User: What is the target?

Expert: It is a thioesterase from Actinomycetes, possibly just one domain of it. The site spans an exposed strand edge, a neighbouring helix and nearby loops.

User: The target sequence is MSPGDQTPDRGTFRCTLQVRWADFDQFGHVNNVKYIEYAQEARILFVRSRFGPFGLGNLPQIVRRVEIDHLRPVLRDSTSVDVEIEVEHVGTTSYQIRQTIFDAAGEICCALRVVMVAYDASTSTAVEIPTGVRHVLEAAHQRAAITDDRPAE

The starting 94-residue minibinder is MPDYNEYGVVDADDDPEARKYANAAAEVLRERYPDVTPEFALAGHIIGDSILVFLTLKKGDDDWASSVWLDDISESREAFNAFIARTAELLKRS

Predicted starting complex, target first:
């Protein structure tokens, strides 16, 4: 998979995030905890961008599970990272995404799988994914399956 | 008590400083790239005490987002210009 592809998959969400001077440790590597934070930033942007048209850009949701692989450190020559979000599964109250973090040179540095759960703050319970959000998630999932552009093959 | 999940994402759209810088960035990008209309940025969500400022860029059916921390661009012209340059590179990729 090439992060430099100039024709992004319509199902894949991509964003570019700032890397701050304080994100680096004394060895010039981005601290491992920052990858989780970058992933969270990307999810905020994803939700605002993809669910916002349905009035759900602040959809209450919680993270049920994060799996993370640290593949290559982001080094000081990167002042930004790119994050891709792909939808892998859509359940009734939950959905699973894959997030891939690239350095400024386009090298894959971190890969995550995240399970999100739609949530009602007033009752403190999981809820069914709202219809508009479900349609966005299902369309993104179907598009990824059609392109068959999964890196794990 | 810290919130270790994403519940409680706070809308910062009414923050006057976030809107000021988001609008300024969109204006610079429109001047430099008249063929592309950036959507006005919604002020980003607060993570801890910080505000993300972001722009959504649409090209056909694709969308991209570019973000930066408000604290950095409000305190440094160099950081603001770097954000513009980084966002402009996204516009060139397609």
């Amino acid at each position: 998979m090439s992060p430099g592809d100039q024709t992004p998959d319509r199902g894949t969400f991509r964003c570019t995030l700032q890397v701050r001077w304080a994100d680096f440790d004394q060895f010039g590597h981005v601290n491992n905890v920052k990858y989780i934070e970058y992933a969270q930033e990307a999810r905020i942007l994803f939700v605002r961008s993809r669910f916002g048209p349905f009035g759900l850009g602040n959809l209450p949701q919680i993270v049920r599970r994060v799996e993370i692989d640290h593949l290559r450190p982001v080094l000081r020559d990167s002042t930004s990272v790119d994050v891709e979000i792909e939808v892998e599964h859509v359940g009734t109250t939950s959905y699973q995404i894959r997030q891939t973090i690239f350095d400024a040179a386009g090298e894959i540095c971190c890969a995550l799988r995240v399970v999100m759960v739609a949530y009602d703050a007033s009752t403190s319970t999981a809820v069914e994914i709202p219809t508009g959000v479900r349609h966005v998630l299902e369309a993104a999932h179907q598009r990824a399956a059609i392109t068959d552009d999964r890196p794990a093959e | 008590m810290p919130d270790y999940n994403e519940y409680g994402v706070v809308d910062a759209d009414d923050d006057p400083e976030a809107r000021k810088y988001a609008n300024a960035a969109a204006e610079v990008l429109r001047e430099r790239y008249p063929d592309v209309t950036p959507e006005f940025a919604l002020a980003g969500h607060i993570i801890g005490d910080s505000i993300l400022v972001f722009l959504t860029l649409k090209k056909g059916d694709d969308d991209w987002a570019s973000s930066v921390w408000l604290d950095d661009i409000s305190e440094s012209r160099e950081a603001f210009n770097a954000f513009i340059a980084r966002t402009a590179e996204l516009l060139k990729r397609s």

How are mutations judged?

Expert: Each step is compared with the working design, the best so far. All structures and binding outcomes are computed, and none is measured. Mutated residues are the binder's; their contact partners are the target's.

User: Take N5D/E6D/Y7F/S67A. Loop residue Glu6 pairs with Arg43, strand residue Tyr7 lies against Pro60, Tyr119 and Ala121, and Ser67 bonds backbone to backbone with Thr16. Is binding favoured or disfavoured?

Expert: Neither, the predictions suggest. Asp6 keeps the salt bridge, Phe7 still meets Tyr119 and Ala121, and Ala67 keeps the backbone bond, so little changes chemically. The start remains the working design.

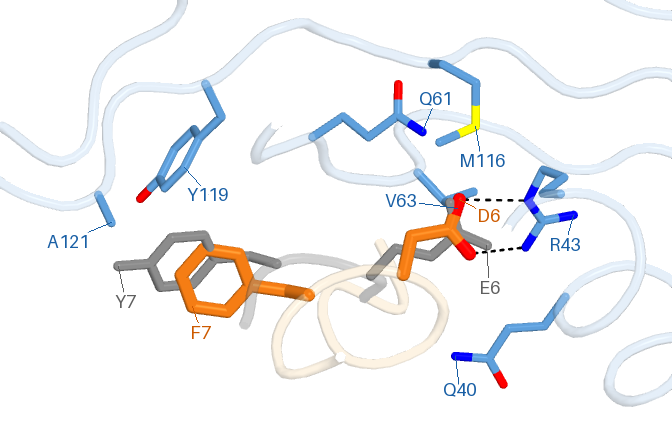
E6D/Y7F near target Arg43, Tyr119 and Ala121, with old side chains gray, new ones orange and target residues blue. These views use one predicted model apiece and draw its polar contacts as dashes; the text counts only contacts that most of the models share.

User: In L52N/W64L/D72F/R86K, Leu52 touches Glu41, Trp64 touches Pro8 and Arg14, Asp72 pairs with Arg20, and helical Arg86 meets Thr16 and Gln18. Better, worse or tie?

Expert: Far worse, as predicted, with no reliable placement of the binder. Losing a salt bridge and aromatic bulk together may explain it.

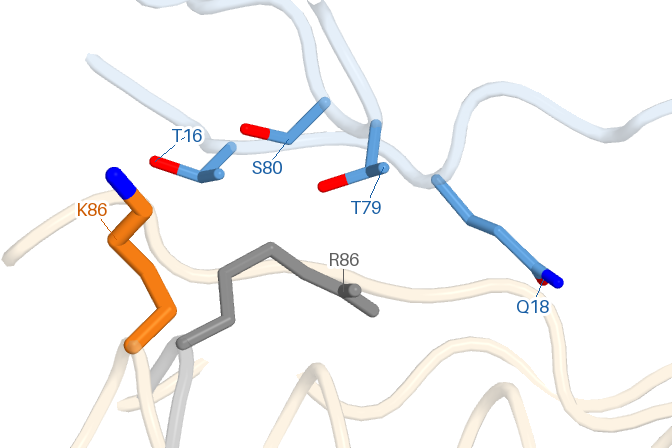
R86K overlaid on the earlier pose, near target Thr16 and Gln18.

User: With Y7F/A43L/R93K, Tyr7 changes again, strand residue Ala43 grazes Arg48, and helical Arg93 pairs with Asp82. Is the hold reduced?

Expert: Yes, the predicted hold is greatly reduced. The binder shifts, Phe7 moves to Ile44, and salt bridges to target Asp82, Arg43 and Arg48 disappear, a plausible cause.

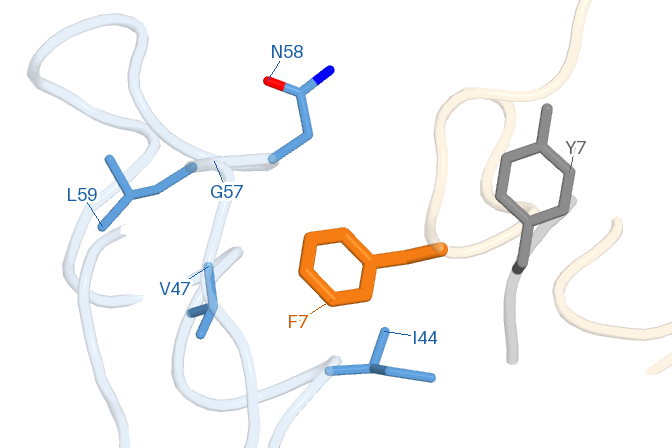
Y7F near target Ile44 and Val47, with the old binder overlaid on the new pose.

User: For Y4F/T56F/L90K, loop residue Tyr4 has no stable partner, strand residue Thr56 hydrogen-bonds to Ser49, and helical Leu90 touches Thr16. Is complex formation favoured?

Expert: Favoured, in the model. The binder repositions: Phe4 meets Ile44, Val47 and Gln61, Phe56 covers Leu45, Arg48 and Ser49, and Lys90 pairs with Asp82. The rings probably shield the target helix's greasy face while lysine complements an acid, though their shares cannot be separated. This becomes the working design.

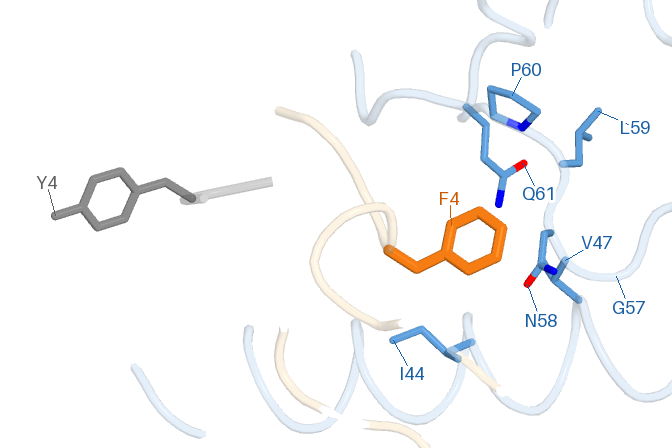
Y4F near target Ile44, Val47 and Gln61, with the old binder overlaid on the new pose.

User: Next is D3N/D11E/K58P/R86N. Loop residue Asp3 engages Gln40, Arg43, Gln61 and Met116, and strand residue Asp11 pairs with Arg48. Would the binder lose grip?

Expert: Yes, its predicted grip loosens sharply. Asn3 detaches, Glu11 touches Arg48 without a salt bridge, and binder Phe56 leaves Leu45. Proline, lacking a backbone NH, may also disturb its strand.

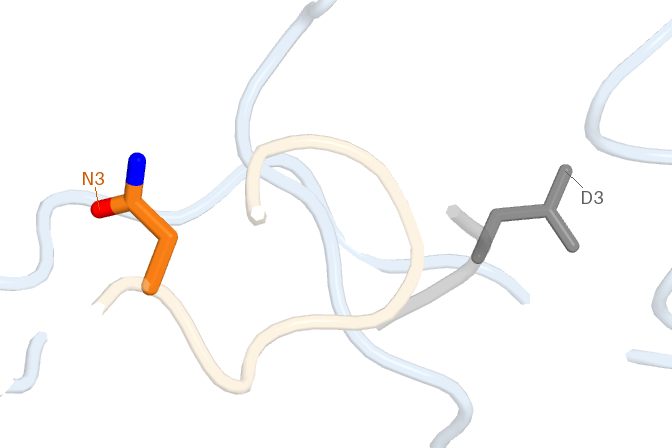
D3N, with the old binder overlaid on the new pose and no target residue close enough to draw.

User: D3E/Y7E/W69S/S94E also changes Asp3. Tyr7 now touches Ile44, strand residue Trp69 rests on Arg20, and terminal Ser94 bonds to Arg14. Does this favour binding?

Expert: It seems neutral in the predictions, so nothing carries forward. Glu3 and Glu94 make no lasting contact, Glu7 meets Asn58, and Ser69 keeps a backbone bond to Gln18. The lost contacts appear dispensable here.

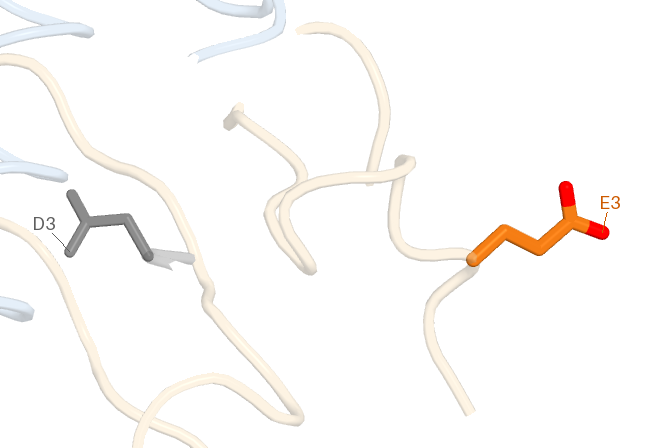
D3E, with the old binder overlaid on the new pose and no target residue within drawing range.

User: L52Q/F56H/A65W/S67V alters the sheet. Leu52 touches Glu41, Phe56 covers the helix, Ala65 sits against Phe13 and Leu45, and Ser67 bonds to Thr16 and Glu41. How would you tag it?

Expert: Much worse, by prediction. His56 loses contact and Gln52 only brushes Glu41. Trp65 and Val67 add packing, but position 65 loses its backbone bond to Arg14. Bulk there may displace the strand.

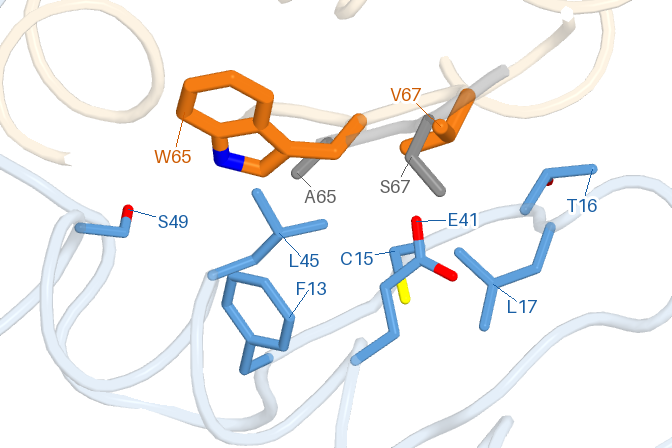
A65W/S67V near target Phe13, Thr16, Leu17 and Leu45.

User: In M1Y/S66Y/V68Y, Met1 bonds to Val63's backbone, while strand residues Ser66 and Val68 touch Thr16 and Gln18. Does the hold weaken?

Expert: Yes, the modelled hold weakens drastically, and no convincing complex emerges. Two tyrosines may crowd the paired strands.

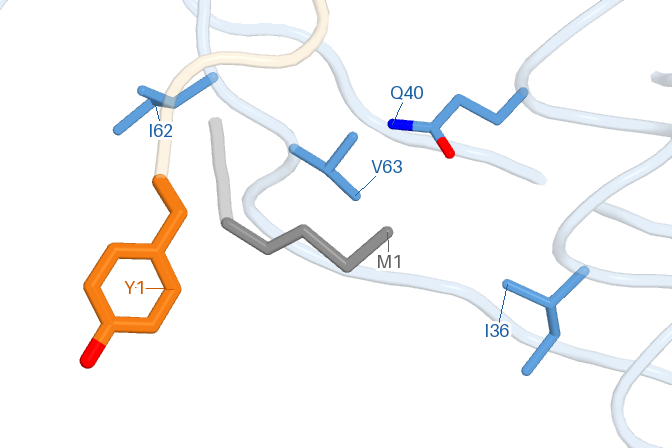
M1Y near target Ile36, Gln40, Ile62 and Val63.

User: D3L/D63E/W69S/K90H revisits Asp3 and Trp69, along with Asp63, a strand residue paired with Arg50, and Lys90, paired with Asp82. What happens to complex formation?

Expert: It is predicted to be strongly disfavoured. Leu3 grazes Ile62, Glu63 bonds to Ser49 and His90 to Thr16. Several salt bridges vanish, which may matter more than W69S, already tolerated once.

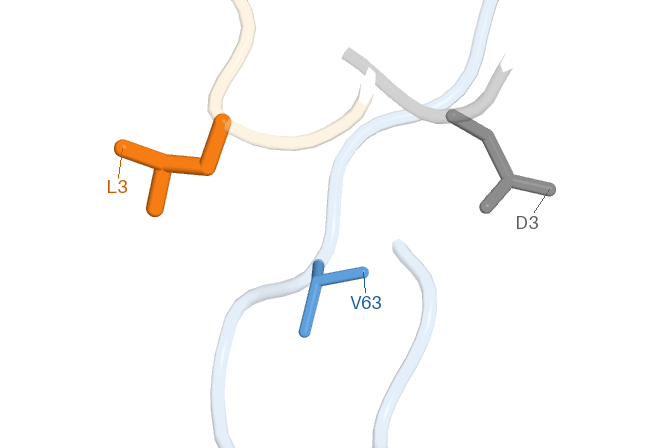
D3L near target Val63, with the old binder overlaid on the new pose.

User: F4Y/F56Q/K58Y/K90L replaces both phenylalanines on the target helix, the contact-free Lys58, and Asp82's partner. Would the grip slip?

Expert: Yes, the computed grip loosens greatly, leaving no dependable pose. This largely undoes the earlier gain, probably by removing both nonpolar cover and charge pairing.

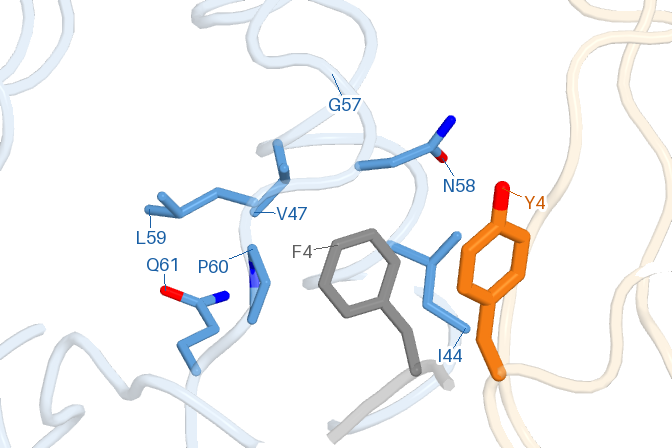
F4Y overlaid on the earlier pose, near target Ile44, Val47 and Gln61.

User: In G48L/K58Y/K90N/S94G, loop residue Gly48 and Lys58 lack partners, while Lys90 and Ser94 hold Asp82 and Arg14. Is binding helped or hindered?

Expert: Greatly hindered, the model suggests. The binder shifts, Asn90 bonds to Thr16 instead, and Gly94 loses contact. Neutral asparagine cannot replace the salt bridge, though losing a flexible loop glycine could also matter.

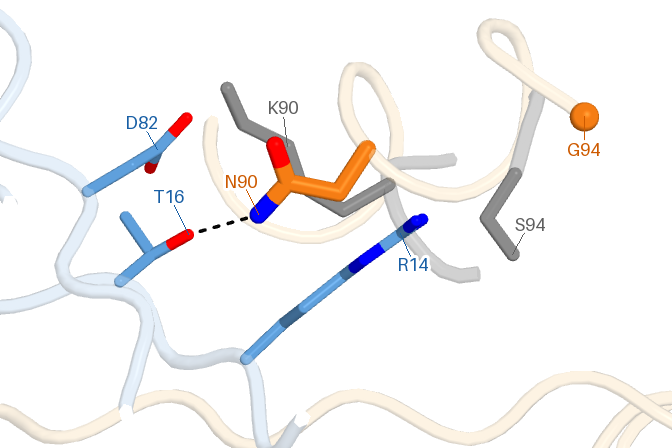
K90N/S94G near target Arg14, Thr16 and Asp82.

User: For F54W/G60S/V68A/K90E, strand residue Phe54 touches Ile44 and Leu45, Gly60 is free, Val68 touches Gln18, and Lys90 pairs with Asp82. Better, worse or tie?

Expert: Far worse in prediction, without a trustworthy pose. Glu90 could repel target Asp82, and tryptophan may overcrowd the helix face.

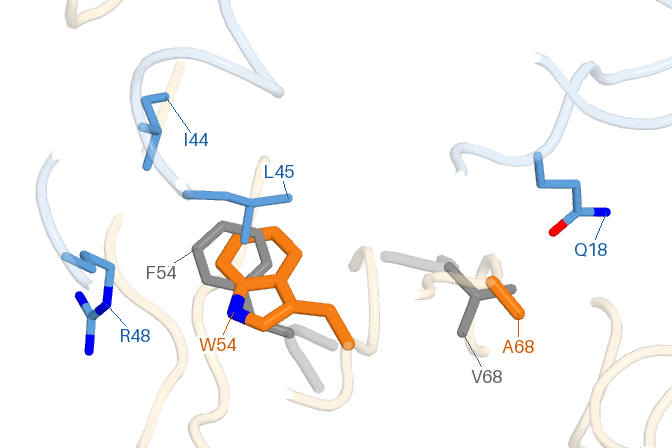
F54W/V68A near target Gln18, Ile44, Leu45 and Arg48.

User: In Y7F/G8F/F54L/F83W, Tyr7 and Phe54 both touch Ile44, while strand residue Gly8 and helical Phe83 have no partners. Is the hold reduced?

Expert: No, the predicted hold becomes firmer. Phe7 keeps Ile44, Phe8 meets Asn58, Leu54 rests on Leu45, and Trp83 stays off the target. Binder Phe4 gains Tyr119, Val9 bonds to Asn58, and Glu39 pairs with Arg48. The broader contact may explain it, with no single mutation isolated. This is the new working design.

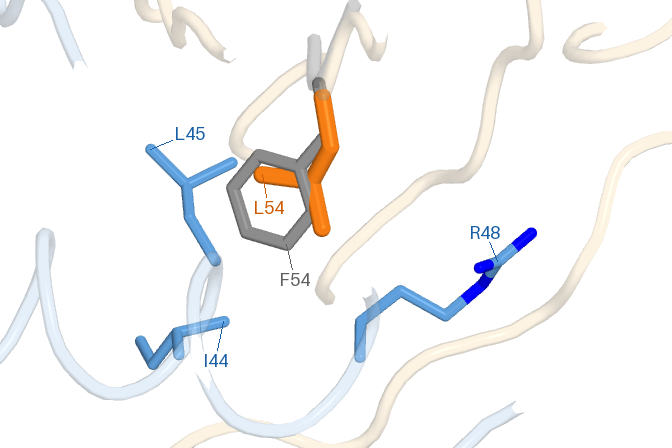
F54L near target Ile44, Leu45 and Arg48.

User: With P2S/N23D/K92L, loop residue Pro2 touches Tyr119, and the other two are helical and contact-free. Is complex formation affected?

Expert: Formation is predicted to be about unchanged, so the working design stays. Ser2 merely brushes Ile62, suggesting the proline contact is minor.

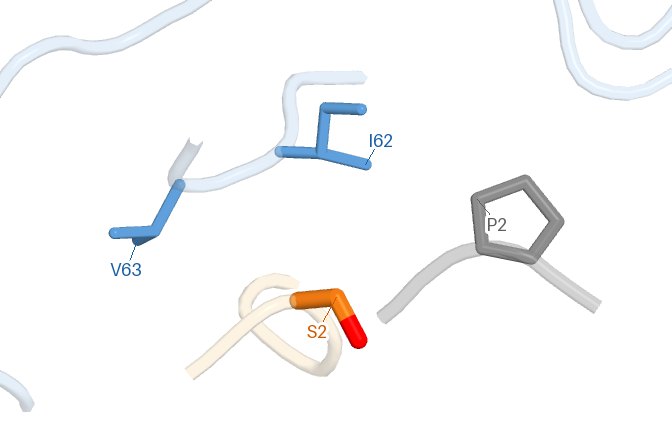
P2S near target Ile62 and Val63, with the old binder overlaid on the new pose.

User: In F56E/S66I/S67N, Phe56 covers Leu45, Arg48 and Ser49, both serines bond to Thr16, and Ser67 also touches Leu45. Would it lose grip?

Expert: Yes, the expected grip is much looser. Glu56 only bonds to Ser49, Ile66 loses its hydrogen bond, and Asn67 reaches Leu17 and Gln18 as the binder shifts. Uncovering target Leu45 is a likely cost.

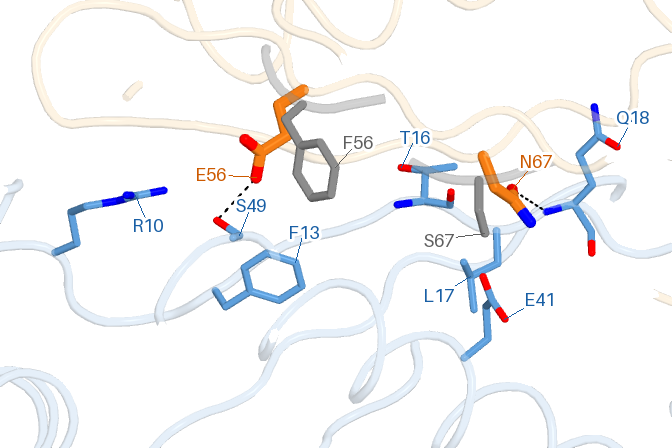
S67N/F56E near target Thr16, Leu17, Gln18 and Ser49.

User: For F4V/N5M/A65L/K90G, Phe4 touches Tyr119 and Ala121, Asn5 grazes Gln61, Ala65 bonds to Arg14 and Thr16, and Lys90 pairs with Asp82. Is binding favoured?

Expert: It is heavily disfavoured in the predictions. Val4 moves to Ile62, Gly90 loses the salt bridge, and Leu65, like tryptophan earlier, loses the Arg14 backbone bond. Any of these could contribute.

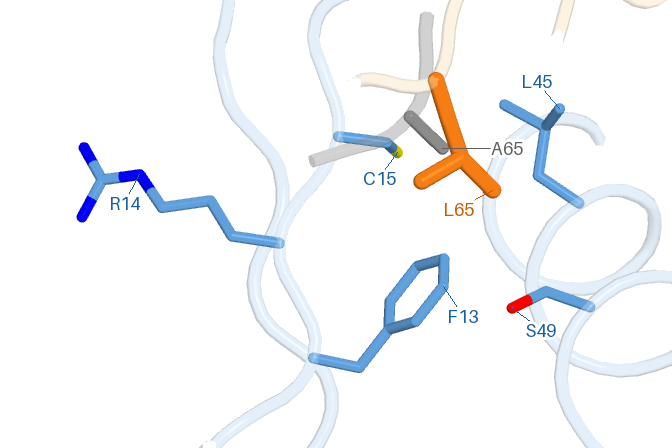
A65L near target Phe13, Arg14 and Leu45.

User: In E39D/S74E/K92L, strand residue Glu39 pairs with Arg48, while loop residue Ser74 and Lys92 touch nothing. Which tag fits?

Expert: A predicted tie, so it is not kept. The shorter Asp39 loses Arg48, and the binder shifts, shedding contacts with Tyr119 and Asn58. The contacts do not explain why this costs so little.

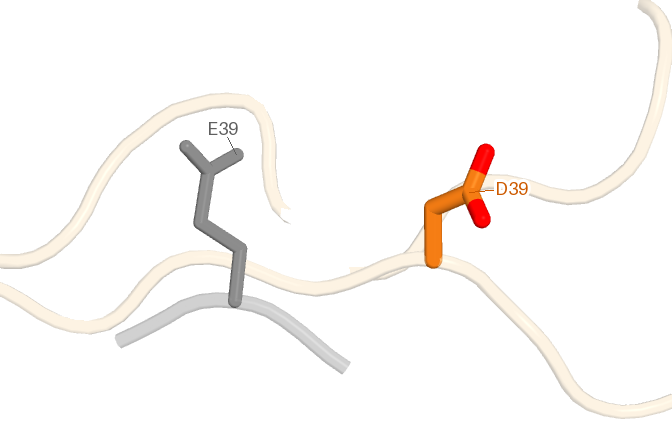
E39D, with the old binder overlaid on the new pose and no target residue near enough to show.

User: With D3F/D63E/S74E, Asp3 now only grazes Gln61 and Ile62, Asp63 engages Arg14 and Arg50, and Ser74 is free. Does the hold weaken?

Expert: No, the modelled hold is about the same, and the working design stands. Phe3 meets Val63, and Glu63 keeps the Arg50 salt bridge while trading Arg14 for Ser49, apparently an even exchange.

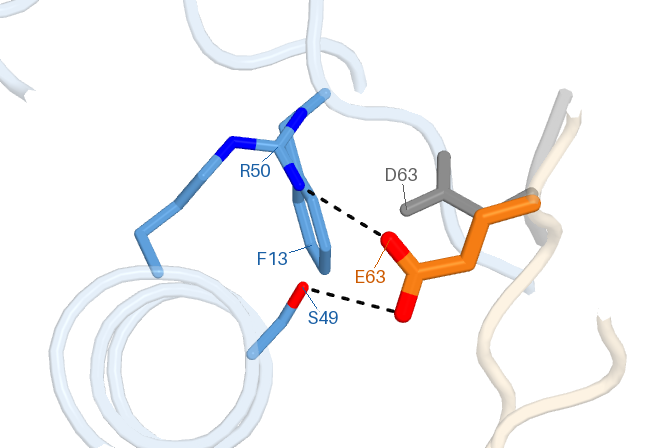
D63E near target Phe13, Ser49 and Arg50.

User: Which design is best overall?

Expert: The one combining Y4F/T56F/L90K with Y7F/G8F/F54L/F83W, predicted to bind far better than the start, with a confidently modelled interface. Its sequence is MPDFNEFFVVDADDDPEARKYANAAAEVLRERYPDVTPEFALAGHIIGDSILVLLFLKKGDDDWASSVWLDDISESREAFNAWIARTAEKLKRS

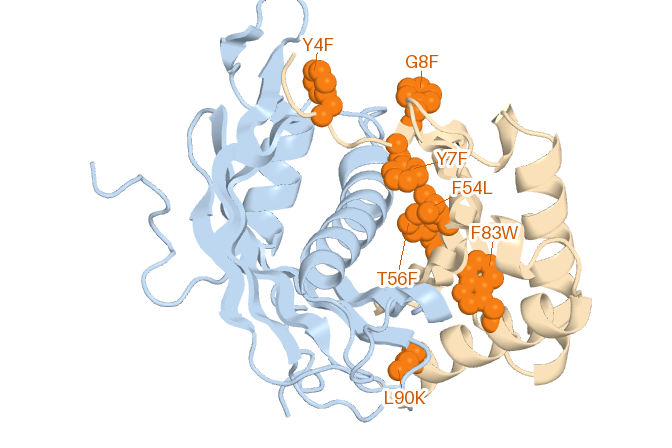
The final complex, with the target pale blue, the binder pale orange and side chains changed from the start as orange spheres.

User: What does this target want from a binder?

Expert: The predictions favour a strand, binder residues 63 to 69, paired along target Arg14 to Gln18, with small side chains at 65 to 67. They favour nonpolar cover for target Ile44 and Leu45 from binder Phe7, Leu54 and Phe56, plus Phe4 against Tyr119 and Phe8 against Asn58. Around this core, binder Lys90 complements Asp82, and acids at 11, 63 and 72 face target Arg48, Arg50 and Arg20.

They argue against polar residues at binder position 56, bulk at 65 or 66, and replacing Lys90. Every variant doing so fares far worse, though always alongside other mutations, so each rule remains an inference.